The surface we set out to cover belonged to an auxin-responsive protein from the banana family, Musaceae. It ran from the hydrophobic face of a helix near the start of the chain, across loops with exposed backbone, to a second hydrophobic patch bordered by charged residues. The starting design was a 63-residue minibinder that laid two helices over this surface.

The target, possibly a single domain of the protein: MVSIRQIVQLKQVIRRWREQLSCKGLEVATAPAGYVPLCVGPERERFEVPVRFLKLPVFLELMKRAEEEYGFEQPGVLAIPCDPDFFRWVVDALRRNQASFGKLSFDELHDLFARH

The starting binder: MSEIRERVRADLFIEYFILRHELARLVYRIENEELSEEEYEELLEEAIEILEQIRAIEAMLRQ

Predicted complex (target, then binder):
Amino acid sequence: MVSIRQIVQLKQVIRRWREQLSCKGLEVATAPAGYVPLCVGPERERFEVPVRFLKLPVFLELMKRAEEEYGFEQPGVLAIPCDPDFFRWVVDALRRNQASFGKLSFDELHDLFARH
Amino acid sequence: MSEIRERVRADLFIEYFILRHELARLVYRIENEELSEEEYEELLEEAIEILEQIRAIEAMLRQ
């Protein structure tokens, strides 16, 4: 049975997340089912990325970089310190052919991006 | 060994943000949808379980 204290704690956590703005004044903590929102680059461009991509090698590296740069205690939408043109290219490539691109490392994808 | 710890930490960080997003979606439903008493209680219980997992991951990440 859920206690009143647990309900209060839940509401306080959600209020903190909603009060933070992470993408150029956009208030969005949520994305459609199966997706998560991310803010990428110095201009904090918003992306919605399939959850199934987050454990791929390129995203493991991106998440490591994000924690090193900003810490894990970021309120709101997660910020990624990555070139948004490269990030968009990676997401587009993964959507077209996850089998081919999903096993590639950050560096391998960056090399491909540099040649495209 | 530091590469293994970095991999484990990245996995925890990813799970942390997935769970945060799942929690936000459940709370949105609780606040904005017309739910039966049974549905409301089920979603609230699920939300609390997710919050407990989030708190456990936060404790691990703070080390």

All the structures and binding outcomes here were predicted by computer, and none was measured. In each round a script mutated the running best, initially the starting binder, and the result was compared with that design.

## Round 1: Glu6Ile and Ile14Asn

We began with Glu6Ile and Ile14Asn in the binder's first helix, and predicted binding was weaker. Position 6 traded its salt bridge to target Lys64 for simple packing. Asn14 hydrogen-bonded to the backbone of target Leu54, but put a polar amide among that leucine, Leu60 and Met63. Either change could have been costly, and neither was kept.

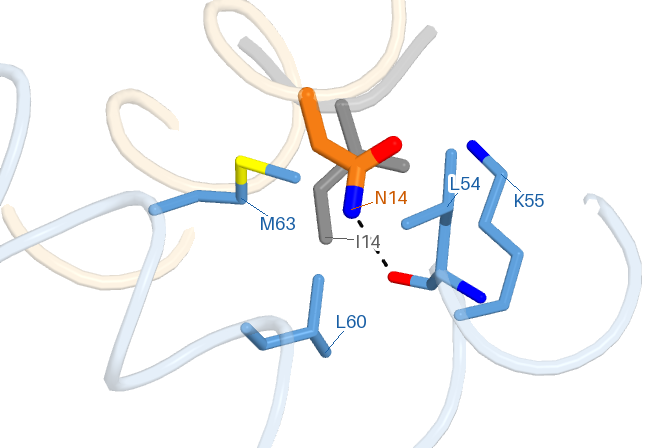
Ile14Asn beside target Leu54, Leu60 and Met63, with the old side chain gray, the new one orange and target residues blue. In every panel, a dashed line is a polar contact in that particular model; the text follows the consensus of the predictions, so the two can differ.

## Round 2: Leu23Phe

Leu23Phe, farther along that helix, left predicted binding about the same. The leucine had rested against target Leu10, Ile14 and Trp17, and the ring exchanged the Ile14 contact for Val13. One hydrophobic arrangement seemed as good as the other, so leucine stayed.

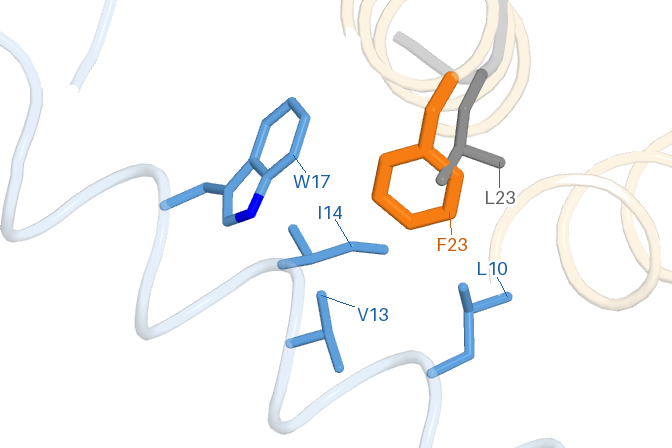
Leu23Phe with target Leu10, Val13, Ile14 and Trp17.

## Round 3: Phe13Met and Arg20Val

With Phe13Met and Arg20Val, predicted binding weakened. Binder Phe13 had nestled among target Met63, Glu67, Phe72 and Leu78, whereas methionine reached only Glu67 and Phe72. Valine at 20 still touched target Trp17, but could not reproduce arginine's hydrogen bonds to the backbone of Gln74 and Gly76. This round alone could not separate those losses, and the pair was dropped.

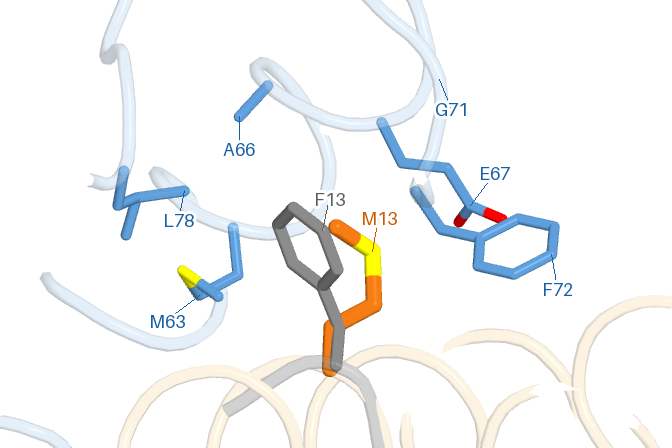
Phe13Met among target Met63, Glu67, Phe72 and Leu78.

## Round 4: Arg9His

Arg9His made no real difference to predicted binding. A hydrogen bond replaced the salt bridge to target Glu67, suggesting that a polar partner could serve there without a full charge. Elsewhere, binder His21 lost its hydrogen bond to the backbone of target Tyr35. The running best was unchanged.

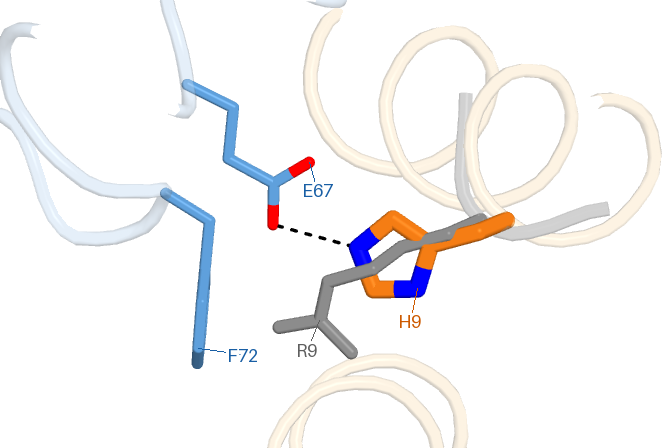
Arg9His near target Glu67 and Phe72.

## Round 5: Glu6Tyr and Phe13Arg

Next came Glu6Tyr and Phe13Arg, which gave weaker predicted binding. Tyrosine lay against target Lys64 without the former salt bridge. Arginine paired with target Glu67 but abandoned Met63, Phe72 and Leu78. A charge pair was plausibly poor compensation for that hydrophobic contact, though position 6 may have contributed. Both mutations were discarded.

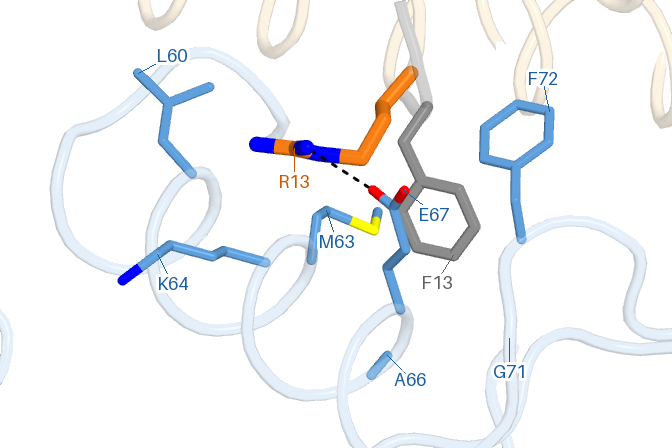
Phe13Arg with target Met63, Lys64, Glu67 and Phe72.

## Round 6: Ile14Phe

Ile14Phe, on its own, weakened predicted binding. The ring retained contact with target Leu54 and Met63 and added Lys55, so the local contacts did not explain the result. Binder His21, Arg25 and Glu45 all lost distant contacts, perhaps because the extra bulk shifted how the binder sat. Isoleucine remained.

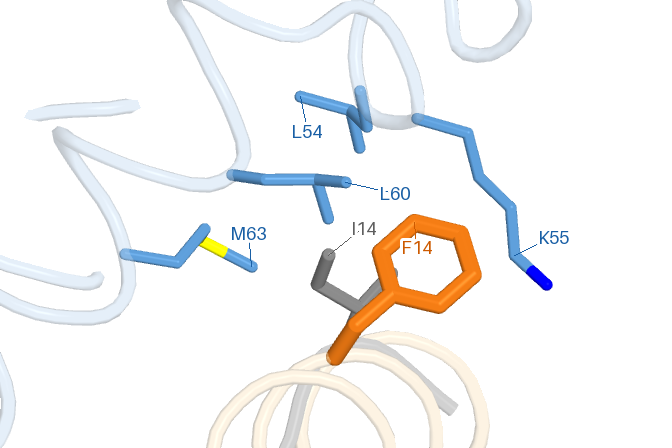
Ile14Phe beside target Leu54, Lys55 and Met63.

## Round 7: Ile18Tyr and Val27Leu

After Ile18Tyr and Val27Leu, predicted binding was essentially unchanged. Tyrosine kept the contact with target Val51 and lost Leu54, while leucine met target Leu10 and Ile14 just as valine had. The larger side chains found no new partners and were not adopted.

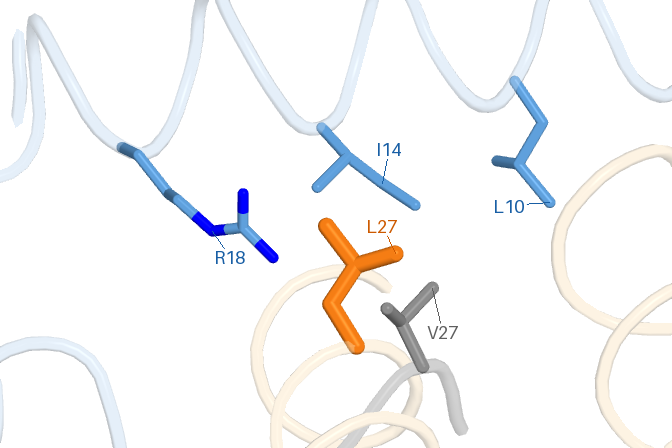
Val27Leu near target Leu10, Ile14 and Arg18.

## Round 8: Ala24Met and Tyr28Asp

Ala24Met and Tyr28Asp together made predicted binding stronger. The small alanine had only grazed the target, whereas methionine reached far enough to lie against target Trp17. Tyrosine had hardly met target Arg18, and aspartate formed a salt bridge with it. Better filling, charge pairing or both could have helped, and this design became the running best.

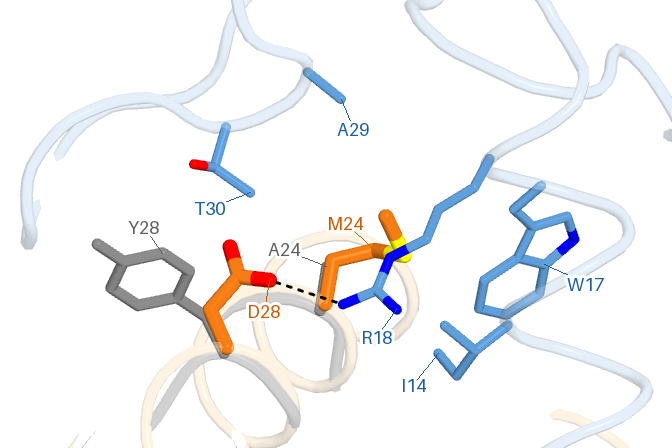
Ala24Met and Tyr28Asp with target Ile14, Trp17, Arg18 and Thr30.

## Round 9: Leu23Val and Glu31Trp

On that new background, Leu23Val and Glu31Trp left predicted binding level. The shorter valine no longer reached target Leu10, and tryptophan gave up a salt bridge to target Arg18. Binder Asp28, itself a partner for that arginine, gained a hydrogen bond to target Thr30 and may have cushioned the losses. The pair was not kept.

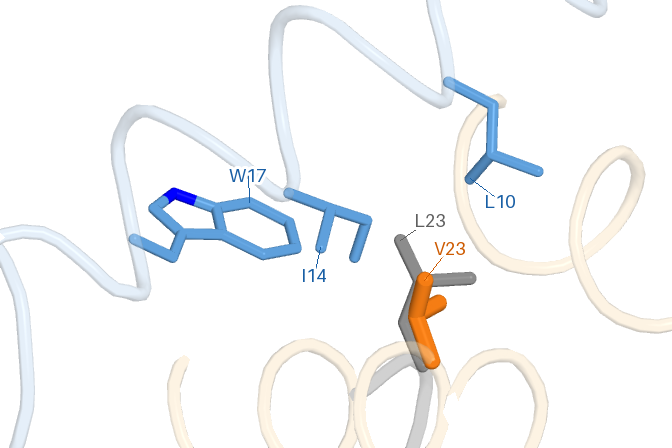
Leu23Val facing target Leu10, Ile14 and Trp17.

## Round 10: Leu51Met

In the binder's second helix, Leu51Met had little effect on predicted binding. Methionine stayed on target Leu10 and swapped Val13 for Gln9, apparently an even trade between similarly sized hydrophobic side chains. The running best kept leucine.

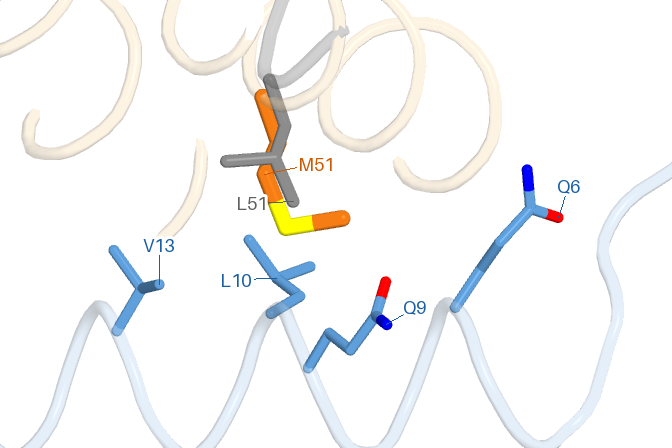
Leu51Met alongside target Gln9, Leu10 and Val13.

## Round 11: Arg20Val

Arg20Val returned alone, and predicted binding held steady. Valine preserved the contact with target Trp17 while losing the hydrogen bonds to the Gln74 and Gly76 backbone. Those bonds therefore looked dispensable, which pointed to Phe13Met as the likelier problem in round 3, although the background had since changed. Arginine stayed.

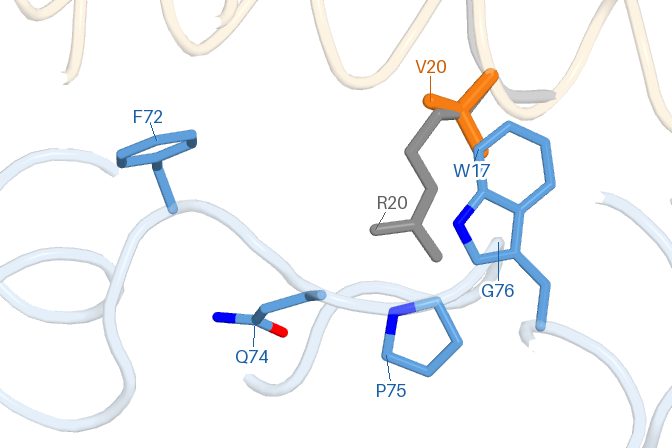
Arg20Val with target Trp17, Gln74 and Gly76.

## Round 12: Leu23Phe, Arg25Met and Leu61Trp

Combining Leu23Phe, Arg25Met and Leu61Trp produced weaker predicted binding. Both new rings added contacts, but methionine lost arginine's hydrogen bond to the backbone of target Ala31 and its hold on Pro32 and Ala33. The salt bridge from binder Asp28 to target Arg18 also disappeared. Since Leu23Phe had been neutral earlier, suspicion fell on the other mutations or the combination. None was retained.

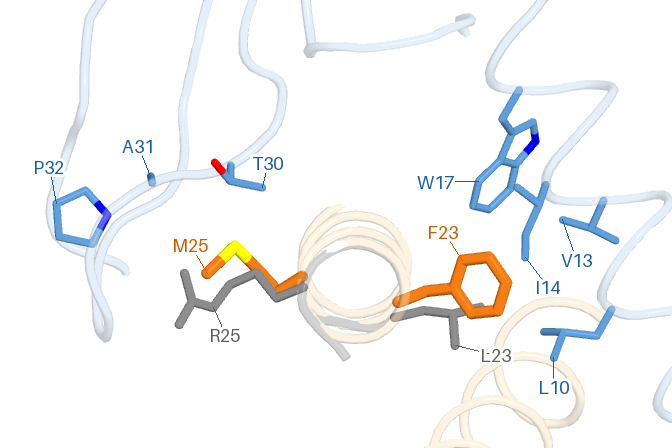
Leu23Phe and Arg25Met with target Leu10, Trp17, Thr30, Ala31 and Pro32.

## Round 13: Phe17Trp

With Phe17Trp, midway along the binder's first helix, predicted binding grew stronger. Phenylalanine had touched target Val36, Pro37, Leu38 and Leu78. Tryptophan kept Leu78 and exchanged the others for Gln74 and Val77, suggesting that its broader ring fitted that loop better. Here the gain belonged to a single mutation, which joined the running best.

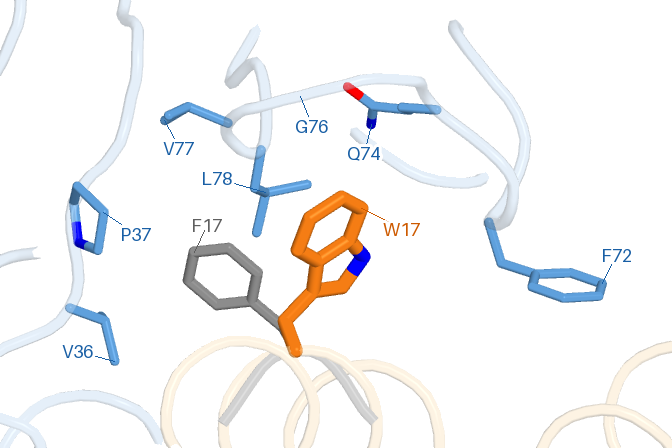
Phe17Trp among target Val36, Pro37, Gln74, Val77 and Leu78.

## Round 14: Arg9Ser, Met24Lys and Glu58Leu

Arg9Ser, Met24Lys and Glu58Leu made predicted binding far weaker. Serine lost hold of target Glu67. Lysine left target Ile14 and Trp17 for Thr30 and the backbone of Val28. Leucine touched target Phe72 and Glu73, while binder Arg62 slipped off Phe72. Giving up both a charge pair and hydrophobic cover probably hurt, but no single cause was isolated, and the set was dropped.

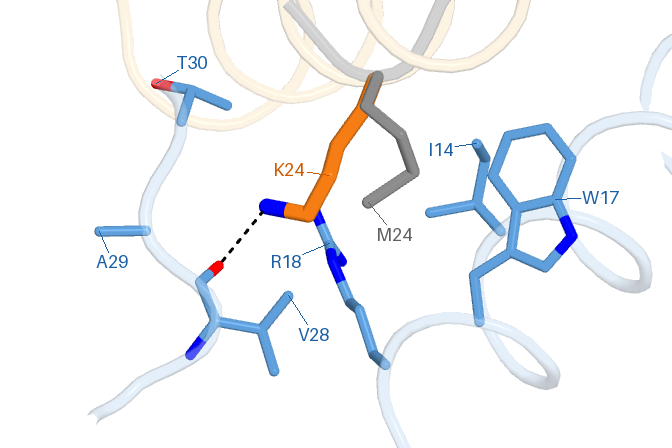
Met24Lys with target Ile14, Trp17, Val28 and Thr30.

## Round 15: Arg9Lys, Phe13Ser and Met24Tyr

Under Arg9Lys, Phe13Ser and Met24Tyr, predicted binding weakened sharply. Lysine preserved the salt bridge to target Glu67, but the small, polar serine largely vacated the site between target Met63 and Phe72. Tyrosine, like lysine at 24 before it, left target Ile14 and Trp17 for Val28 and Thr30. Lost hydrophobic contact on both patches was the likely explanation, and the running best stood.

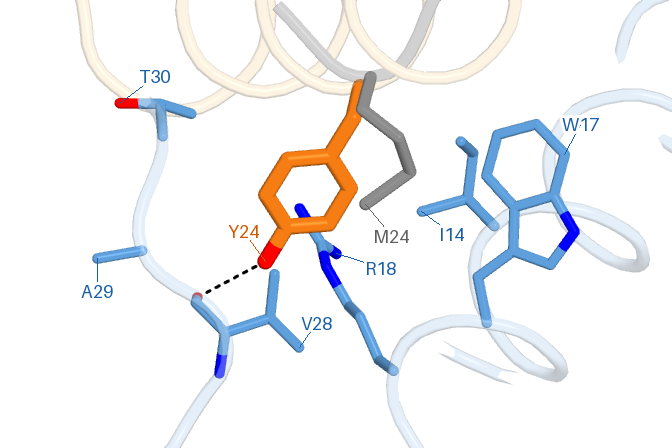
Met24Tyr near target Ile14, Trp17, Val28 and Thr30.

## Round 16: Ile14Val, Glu15Leu and Glu31Leu

The set Ile14Val, Glu15Leu and Glu31Leu gave weaker predicted binding. Valine kept isoleucine's partners, while the leucines removed salt bridges to target Lys55 and Arg18, respectively. Losing binder Glu31 had been tolerated in round 9, so the missing Glu15 or a looser fit at 14 may have mattered more. All were set aside.

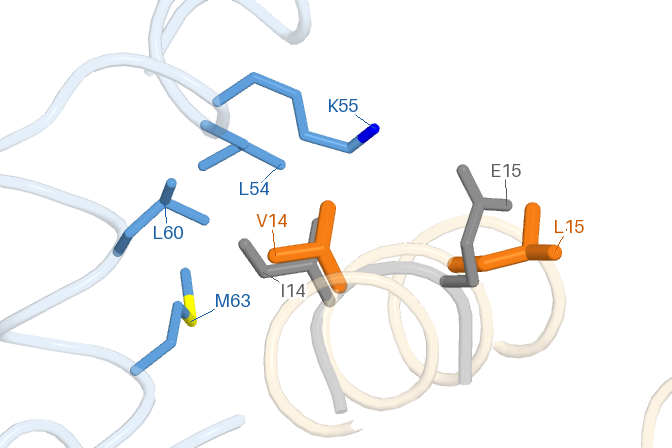
Ile14Val and Glu15Leu beside target Leu54, Lys55 and Met63.

## Round 17: Glu6Lys, Arg9His and Ala10Leu

Glu6Lys, Arg9His and Ala10Leu strengthened predicted binding. Lysine forfeited the salt bridge to target Lys64, and histidine hydrogen-bonded to target Glu67, as in the neutral round 4. Where alanine had merely brushed the surface, leucine settled against target Leu60, Met63 and Lys64. That added packing was a plausible reason, though it was never tested alone. All three mutations entered the running best.

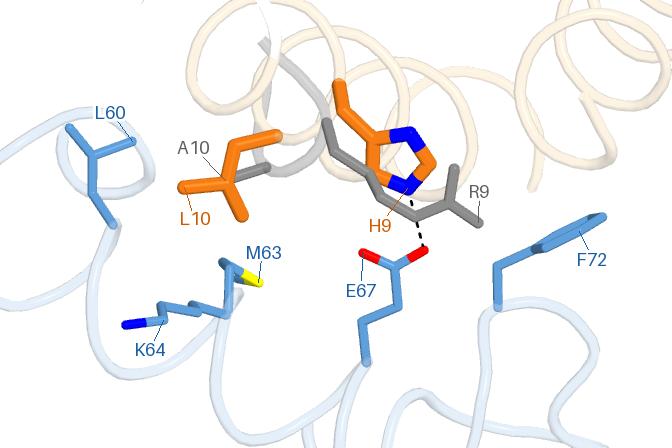
Ala10Leu and Arg9His with target Leu60, Met63, Lys64 and Glu67.

## Round 18: Asp28Ser

Following Asp28Ser, predicted binding was much as before. Serine lost both the salt bridge to target Arg18 and the hydrogen bond to Thr30, so these seemed to add little, perhaps because binder Glu31 also engaged that arginine. This hinted that Ala24Met had mattered more in round 8. Aspartate was retained.

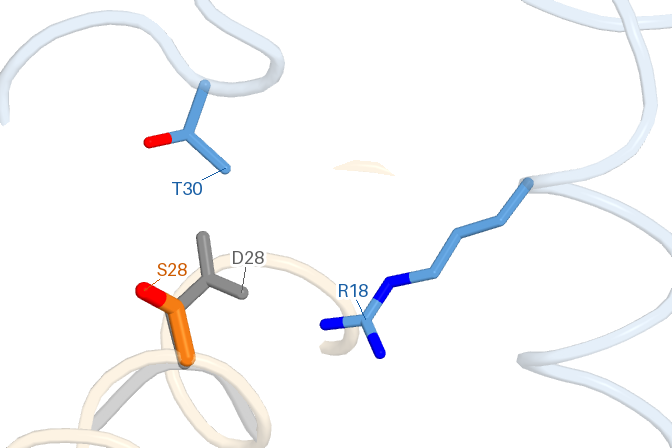
Asp28Ser near target Arg18 and Thr30.

## Round 19: Ile48Val

Ile48Val, in the second helix, brought no appreciable change in predicted binding. The shorter side chain still met target Val2 and Gln6 but lost Leu10, which other binder residues may have covered well enough. Isoleucine stayed.

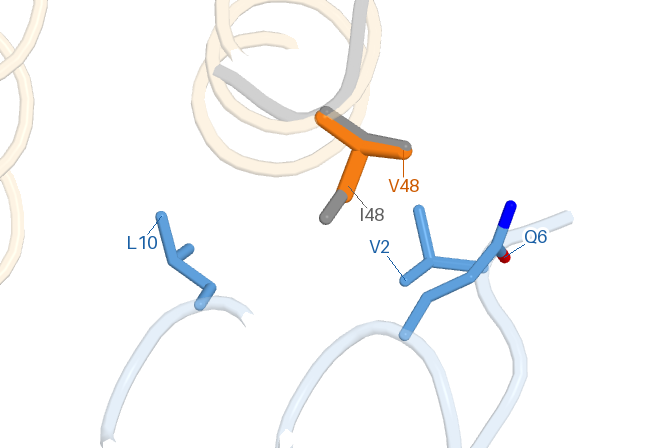
Ile48Val alongside target Val2, Gln6 and Leu10.

## What the predictions favored

The overall best was the design from round 17, carrying Glu6Lys, Arg9His, Ala10Leu, Phe17Trp, Ala24Met and Tyr28Asp. Its predicted binding was far stronger than the starting binder's, and its interface was modelled with confidence.

The final binder: MSEIRKRVHLDLFIEYWILRHELMRLVDRIENEELSEEEYEELLEEAIEILEQIRAIEAMLRQ

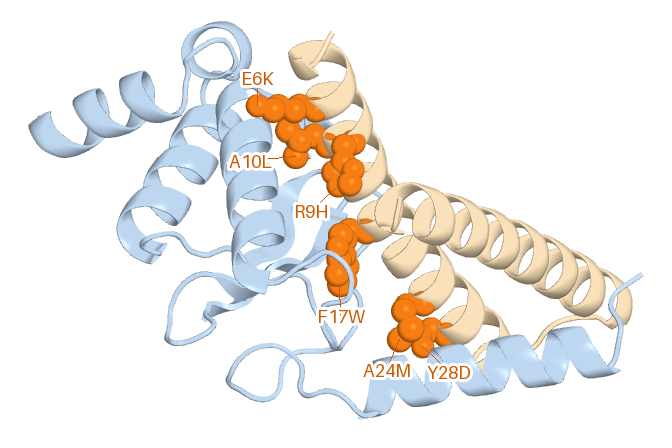
The whole final complex, with the target pale blue, the binder pale orange and the side chains that differ from the start as orange spheres.

So what did this target want? The predictions favored a first helix with well-fitted hydrophobic side chains on both patches. On one side, binder Leu10, Phe13 and Ile14 surrounded target Met63, and binder Trp17 lay along the target loop from Gln74 to Leu78. On the other, binder Met24, with hydrophobic neighbors at 23 and 27, covered the target's Leu10, Ile14 and Trp17. Tryptophan at 17 and isoleucine at 14 had the most direct support, from single mutations.

Around that core, the favored designs kept a polar partner for target Glu67 at position 9, a glutamate at 15, and His21 and Arg25 hydrogen-bonded to the target backbone. The polar contacts from binder positions 20, 28 and 31 could each be spared, and the second helix accepted conservative swaps at 48 and 51.

The predictions argued against a bulky ring at 14 and, less directly, against a polar residue there, replacing the aromatic ring at 13, or putting lysine or tyrosine at 24. Extra size seemed most useful where an alanine had fallen short of a hydrophobic surface, or where a broader ring could lie along a loop.